Researcher: The target is a glyoxalase/fosfomycin resistance/dioxygenase domain-containing protein from Bacteroidota.

Target sequence: MTNDKLNIGPVSLKPFVPALDFELSKKFYQDIGFQLEWSDGNLAHLQTGTCGFLLQNYFVEDFANNMVLHLTVNRCEDLYKILKATISKYSFPVYLEEITMKEWGVRDFVFKDPSGVMWRVAEIKKENTI

Starting minibinder: SKKKYSIEVKEIPFEEGIKAFAIIITNKDNPKKKVVSVVFLLDYNNKKLSSEEIIKILEKMGEEALKSPYFVKLLQ

The two are predicted to dock like this:
């Protein structure tokens, strides 16, 4: 008897991320701390720790500019400072918001990659109790 | 020739103001070999894509990924 409710057994989850300029996007993500695991002309695997995604040489403006990725980090300042320094290396404006504390006790900020893909970066919430 | 891989895109119920979609690419010859992705889109402003348009874009992205030998190795 075939079980139609199979446990899918995920090993990893990697969003597809579009790119207007594929080589520029590959450089951008490496500059902010992702490692390029492999690439060909159409697809690149970018990874940091256990978090990764598949950058794709494909672009639809209304899709890319409405897409959102969420990344939880140990400290917002670590990635924020890298982004500030990285933005200064590029001749185009890169969208970067200031770190803010939310009323639910989490600090976060937003940036957009060169293709307009939004990332929300949130700091892991620390326990109030021991 | 017969297609070896399938691409399935499903809209997933999620929070108000956010659309979520699952992309499942399966090796038909070995159906336990699959890649799963999830994409979230903010569902606001004047530049809205319909769910049908988003599904077609994601299906195309899946088809393009299958052109990469590196990606296909994930399904072997």
């Amino acid at each position: 008897m075939t079980n139609d409710k199979l446990n899918i057994g995920p090993v990893s989850l990697k969003p597809f991320v579009p790119a207007l300029d594929f080589e520029l996007s590959k450089k951008f993500y490496q500059d902010i701390g992702f490692q390029l695991e492999w690439s060909d002309g159409n697809l690149a695997h970018l990874q940091t720790g256990t978090c990764g995604f598949l950058l794709q040489n494909y672009f639809v403006e209304d899709f890319a500019n409405n897409m959102v990725l969420h990344l939880t980090v140990n400290r917002c300042e670590d990635l924020y400072k890298i982004l500030k320094a990285t933005i200064s290396k590029y001749s185009f404006p890169v969208y970067l918001e200031e770190i803010t504390m939310k009323e639910w006790g989490v600090r976060d900020f937003v940036f957009k990659d060169p293709s307009g893909v939004m990332w929300r970066v949130a700091e892991i919430k620390k326990e109030n109790t021991i | 020739s017969k297609k070896k891989y399938s691409i399935e895109v499903k809209e997933i119920p999620f929070e108000e103001g956010i659309k979520a979609f699952a992309i499942i690419i399966t090796n038909k010859d070995n159906p336990k070999k699959k890649v799963v992705s999830v994409v979230f889109l903010l569902d606001y402003n004047n530049k809205k894509l319909s769910s049908e348009e988003i599904i077609k874009i994601l299906e195309k992205m899946g088809e393009e990924a299958l052109k990469s030998p590196y990606f296909v190795k994930l399904l072997q």

Modeller: All complexes and binding outcomes here are computed predictions, not measurements.

Researcher: The first trial is Glu64Leu, in the binder's first helix, where glutamate only grazes target Gln56. What's the verdict?

Modeller: Favourable: predicted binding improves greatly. Leucine rests against target Tyr58, whose ring probably suits a hydrophobic neighbour better than a charged one. This becomes the parent sequence.

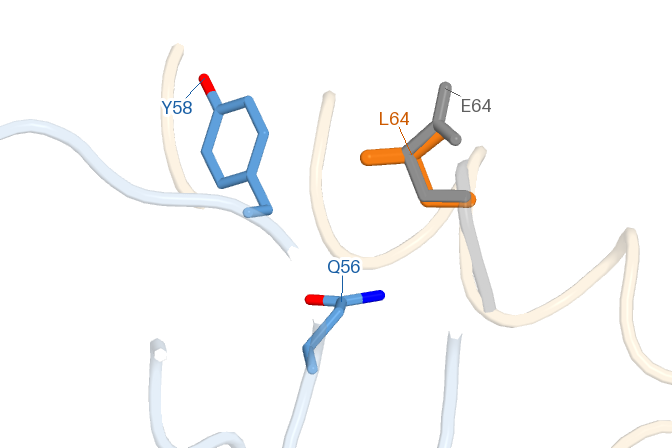
Glu64Leu near target Gln56 and Tyr58, with the old side chain gray, the new one orange and target residues blue. Here and below, any dashes link polar atoms that lie close in one sampled model; the discussion ignores those that don't recur across predictions.

Researcher: How does Leu42Phe+Leu58Glu+Phe71Lys look? Loop residue Leu42 shares a backbone hydrogen bond with target Asn66 and touches Met118. First-helix Leu58 meets target Phe63, and second-helix Phe71 covers target Phe16, Leu43 and Leu54.

Modeller: Poor; predicted binding deteriorates sharply, and the binder cannot be placed reliably. Putting charges against hydrophobic patches is a likely cause, though no substitution is isolated.

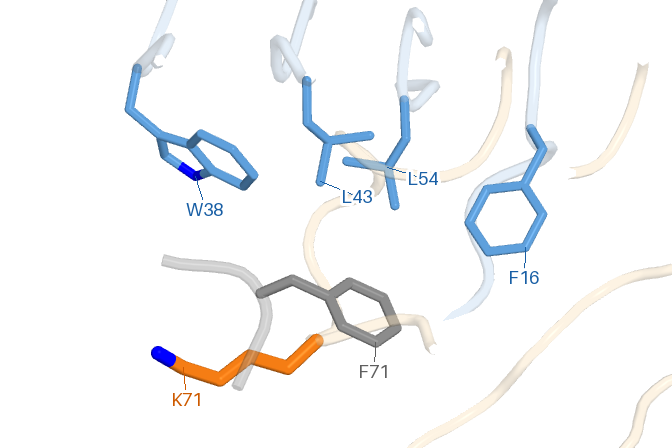
Phe71Lys overlaid on the parent's pose, with target Phe16, Trp38, Leu43 and Leu54.

Researcher: Is Met61Gln+Tyr70Glu a gain-of-binding variant? First-helix Met61 touches target Phe16, Pro18, Gln56, Tyr58 and Phe63, with a backbone hydrogen bond to Gln56. Second-helix Tyr70 lies against target Trp38.

Modeller: Yes, it is predicted to gain binding and becomes the parent sequence. Gln61 keeps all those contacts except Pro18, and Glu70 still meets Trp38. Binder Leu41 now reaches target Met67, and binder Lys47 adds a backbone hydrogen bond to target Asn66. The binder may settle better overall, but neither substitution can be credited alone.

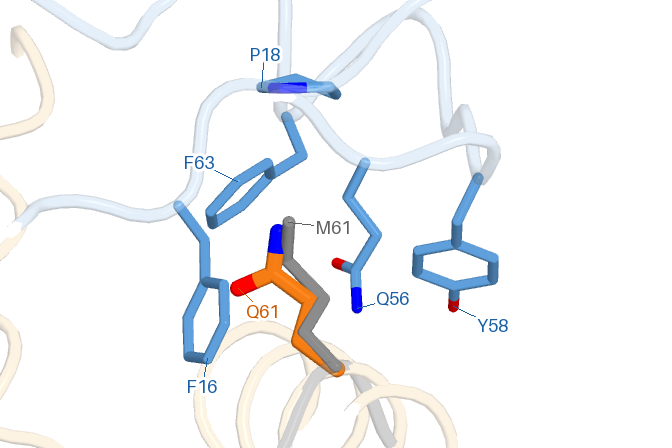
Met61Gln among target Phe16, Pro18, Gln56, Tyr58 and Phe63.

Researcher: Good or bad for binding: Gln61Leu? That glutamine sits among target Phe16, Gln56, Tyr58 and Phe63.

Modeller: Bad, by a large predicted margin. Leucine keeps the same neighbours and backbone bond, so the contacts don't explain it. Perhaps its branched shape fits less comfortably.

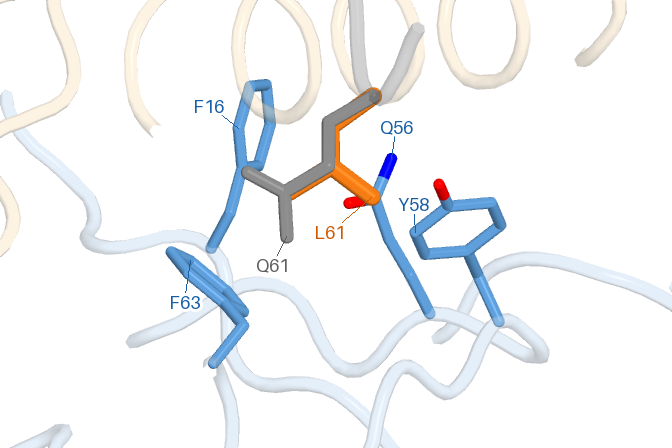
Gln61Leu with target Phe16, Gln56, Tyr58 and Phe63.

Researcher: First-helix Lys60 leans on target Tyr58. Does Lys60Leu hurt binding?

Modeller: Yes, it hurts predicted binding. Leucine still meets Tyr58, but binder Lys47 loses its backbone bond to target Asn66. Lysine's flexible, charged chain may suit the aromatic ring better.

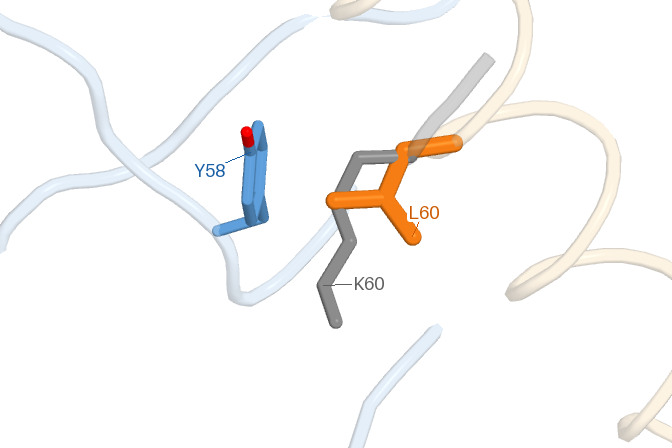
Lys60Leu beside target Tyr58.

Researcher: Does Lys3Glu+Lys34Ser+Asn45Lys strengthen the binder's hold? Loop residue Lys3 and third-strand Lys34 have no lasting target contact, while loop residue Asn45 touches and hydrogen-bonds to target Asn66.

Modeller: No, predicted binding stays roughly where it was, and the parent sequence stands. Ser34 brushes target Ile8, Pro10 and Val11. Lys45 gives up Asn66 and lies near the like charge of target Lys112. Binder Lys47 loses packing against target Asp62 and its bond to Asn66, while binder Lys48 picks up Asp62, possibly compensating.

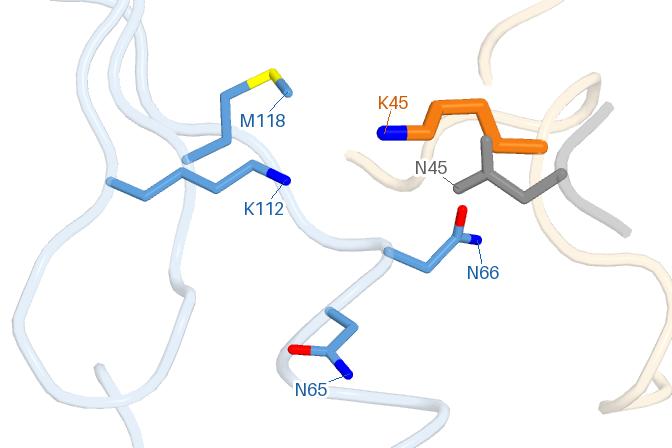
Asn45Lys with target Asn65, Asn66, Lys112 and Met118.

Researcher: What's the verdict on Gln61Arg, replacing the glutamine amid target Phe16, Gln56, Tyr58 and Phe63?

Modeller: Unfavourable, with much weaker predicted binding and no dependable placement. Arginine is probably too long, or too costly to bury, in this largely aromatic pocket.

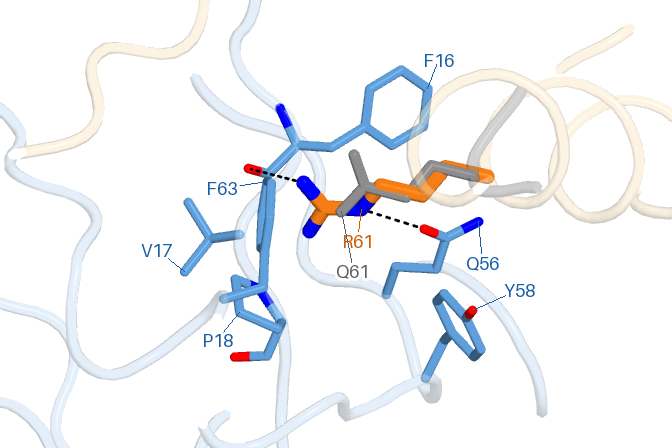
Gln61Arg with target Phe16, Val17, Pro18, Gln56, Tyr58 and Phe63.

Researcher: How does Phe71Leu look? The binder's ring spans target Phe16, Leu43 and Leu54.

Modeller: Poor; modelled binding deteriorates. Leucine keeps Phe16 and Leu43 but misses Leu54, and binder Ile25 loses target Phe16. The patch seems to need size as well as hydrophobicity.

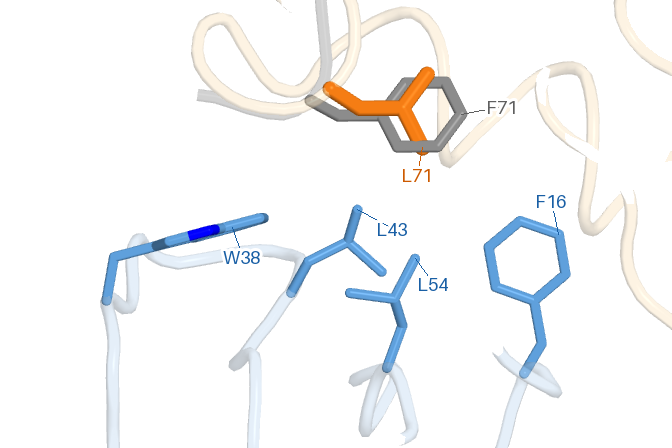
Phe71Leu with target Phe16, Trp38, Leu43 and Leu54.

Researcher: Should Asn45Asp+Leu64Tyr+Ser68Lys be considered a gain-of-binding variant? Asn45 bonds to target Asn66, Leu64 touches target Tyr58, and Ser68, between the helices, hydrogen-bonds to target Asp40 and touches Leu43.

Modeller: No, it is predicted to lose binding heavily. The modelled complex is too uncertain to give new contacts. Lysine might seem a match for Asp40, yet may not fit where serine does; either other substitution could also be responsible.

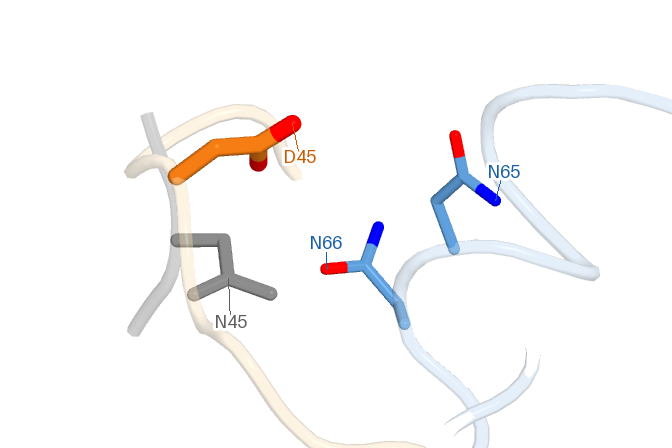
Asn45Asp overlaid on the parent's pose, with target Asn65 and Asn66.

Researcher: Good or bad: Leu42Gln+Asn45Gln+Lys60Leu? Leu42's backbone and Asn45 both bond to target Asn66, and Lys60 touches target Tyr58.

Modeller: Bad, with a large predicted loss. Gln42 keeps the backbone bond and reaches target Val68, but Gln45 leaves Asn66 and only skims target Asn65 and Lys112. Binder Val36 and Ile57 gain target Val11 and Tyr58, respectively. Lys60Leu is unfavourable alone, and the lost hydrogen bond may add to that.

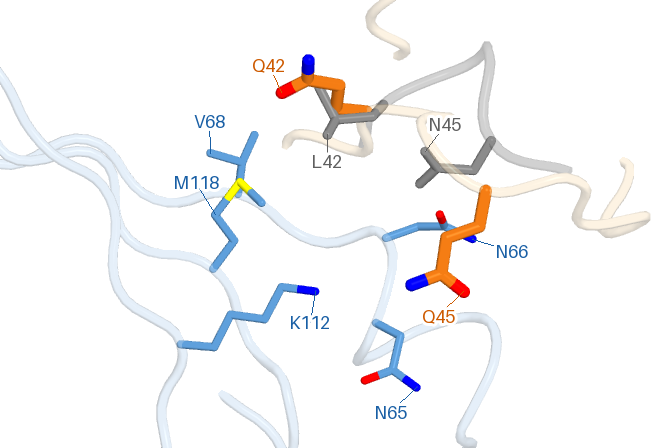
Leu42Gln+Asn45Gln with target Asn65, Asn66, Val68, Lys112 and Met118.

Researcher: Does Phe40Arg+Leu42Arg+Lys47Phe hurt binding? Third-strand Phe40 pairs backbones with target Val68, as Leu42 does with target Asn66. Loop residue Lys47 has a salt bridge to target Asp62 and a backbone bond to Asn66.

Modeller: No, it helps predicted binding, and this becomes the parent sequence. Both arginines keep the backbone pairing, while Phe47 trades lysine's interactions for packing against Asn66. Binder Tyr44 gains a backbone bond to target Asn66 and contact with Val68, and binder Asn45 now holds Asn66 through a backbone bond. The loop probably sits better, though the credit cannot be divided.

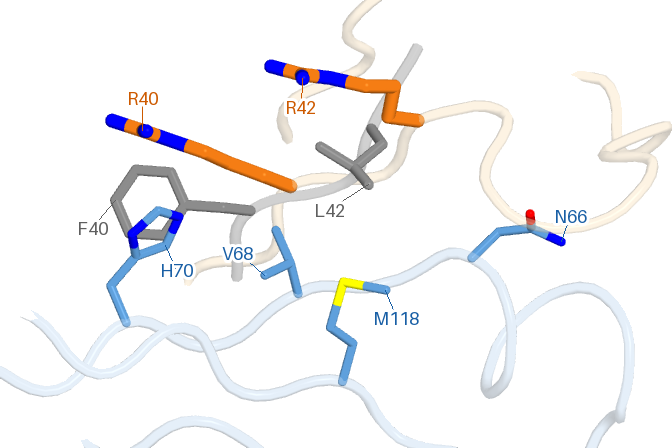
Phe40Arg+Leu42Arg with target Asn66, Val68, His70 and Met118.

Researcher: Does Leu49Phe+Phe71Gln strengthen the hold? Loop residue Leu49 touches target Asp62 and Phe63; Phe71 covers target Phe16, Leu43 and Leu54.

Modeller: No, predicted binding gets much weaker, and no trustworthy arrangement emerges. Losing the ring at 71 is a plausible cause, given the other replacements there, but extra bulk at 49 may contribute.

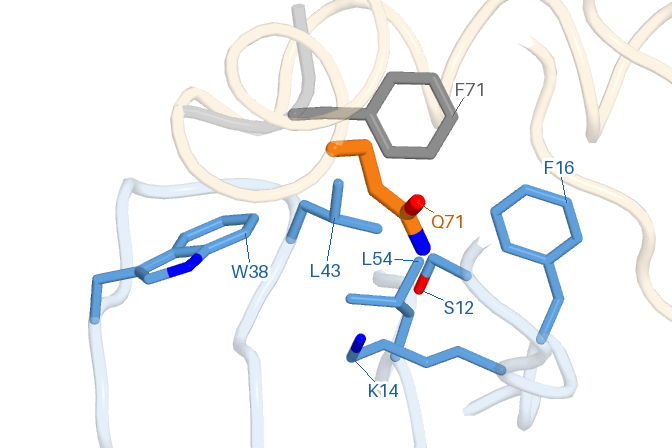
Phe71Gln overlaid on the parent's pose, with target residues including Phe16, Trp38, Leu43 and Leu54.

Researcher: First-helix Ile57 nestles against target Val60 and Phe63. What's the verdict on Ile57Leu?

Modeller: Unfavourable, with far weaker computed binding. Leucine keeps both neighbours and adds a backbone bond to target Tyr58, and binder Ile54 reaches target Phe63. However, binder Val39 loses Phe63, Arg40 loses its pairing with target Val68, and Tyr44 loses target Met118. The different branching may shift the binder enough to loosen its strand.

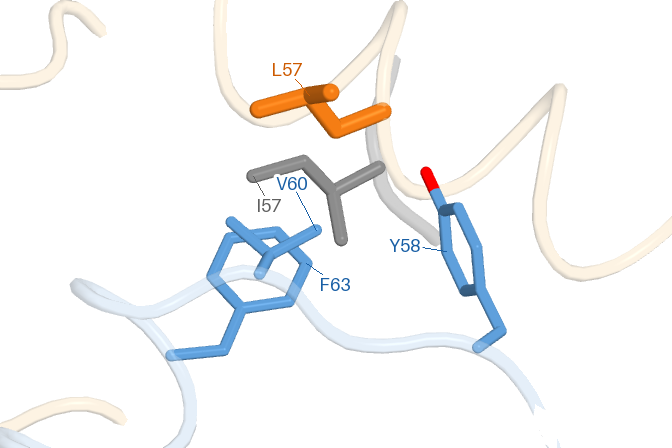
Ile57Leu with target Tyr58, Val60 and Phe63.

Researcher: How does Arg42Lys+Asn45Pro look? Both loop residues have backbone bonds to target Asn66.

Modeller: Poor; expected binding deteriorates greatly. Lys42 keeps its bond and touches target Val68, but Pro45 makes no lasting contact. Binder Tyr44 loses its bond to Asn66 and contact with Val68, and binder Lys48 loses its backbone bond to target Asp62. Proline, rigid and lacking an amide hydrogen, may distort the loop.

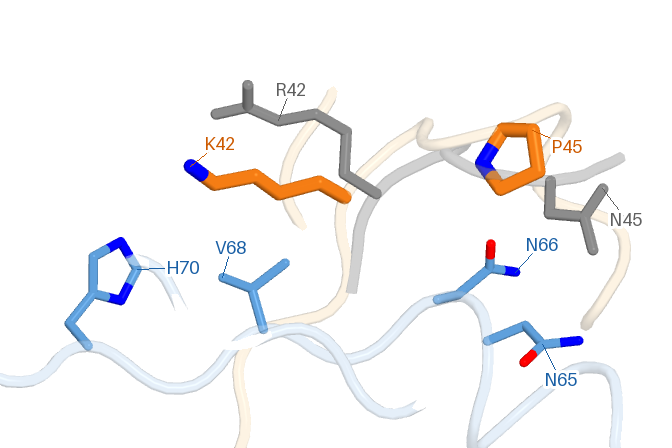
Arg42Lys+Asn45Pro with target Asn65, Asn66, Val68 and His70.

Researcher: Third-strand Leu41 sits against target Phe63, Asn66 and Met67. Is Leu41Glu a gain-of-binding variant?

Modeller: No, the predicted loss is large. Glutamate only grazes target Asn66 and Val68. Binder Tyr44 loses both, although binder Arg42 gains contact with them and bonds to target Asn65. A carboxylate is probably ill suited to the hydrophobic surface of Phe63 and Met67.

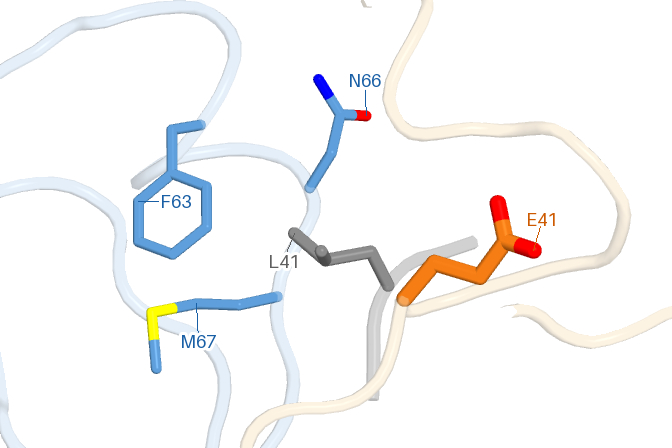
Leu41Glu with target Phe63, Asn66 and Met67.

Researcher: Good or bad: Asn45Phe+Leu58Lys? Asn45 has its backbone bond to target Asn66, and Leu58 touches target Phe63.

Modeller: Bad; predicted binding weakens. Lys58 still reaches Phe63, but Phe45 finds no steady partner. Binder Tyr44 loses target Asn66 and Val68, while binder Arg42 picks up Val68. Either the disturbed loop or the charge beside Phe63 could explain it.

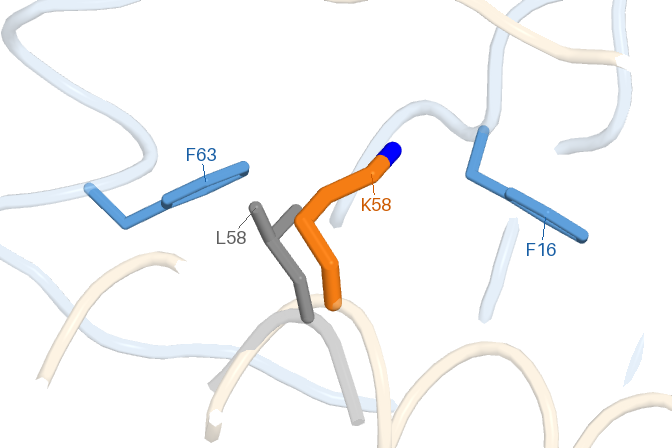
Leu58Lys with target Phe16 and Phe63.

Researcher: Which design is best overall?

Modeller: The one carrying Phe40Arg+Leu42Arg+Lys47Phe+Met61Gln+Glu64Leu+Tyr70Glu. It is predicted to bind far better than the start, with a confidently modelled interface.

Final sequence: SKKKYSIEVKEIPFEEGIKAFAIIITNKDNPKKKVVSVVRLRDYNNFKLSSEEIIKILEKQGELALKSPEFVKLLQ

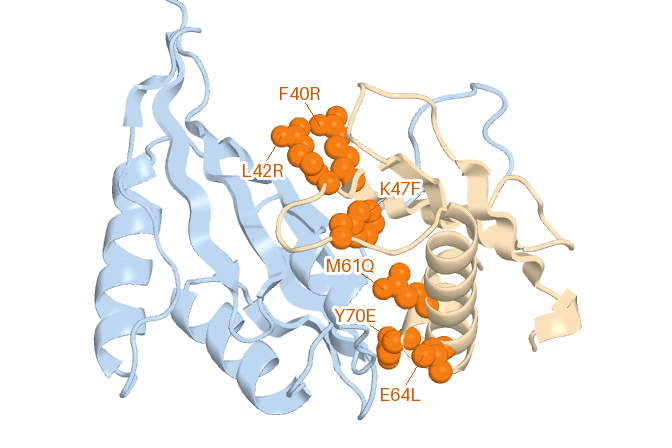
The final complex, with the target pale blue, the binder pale orange and side chains that differ from the start as orange spheres.

Researcher: What does this target want from a binder?

Modeller: The predictions favour well-fitted hydrophobic side chains: binder Leu41 and Ile57 around target Phe63, supported by Leu49 and Leu58; binder Leu64 against target Tyr58; and binder Phe71 across target Phe16, Leu43 and Leu54. More hydrophobic is not always better, since the binder's Gln61 and Lys60 both outperform leucine.

They also favour backbone hydrogen bonds from binder positions 40, 42, 44 and 45 to target Val68 and Asn66. Arginines at 40 and 42 suit that arrangement in combination with Phe47, and Asn45 is best kept.

In the binder, the predictions argue against glutamate at 41, arginine at 61, smaller or polar residues at 71, and probably proline at 45. Even exchanging isoleucine for leucine at 57 is costly, so shape appears to matter alongside chemistry.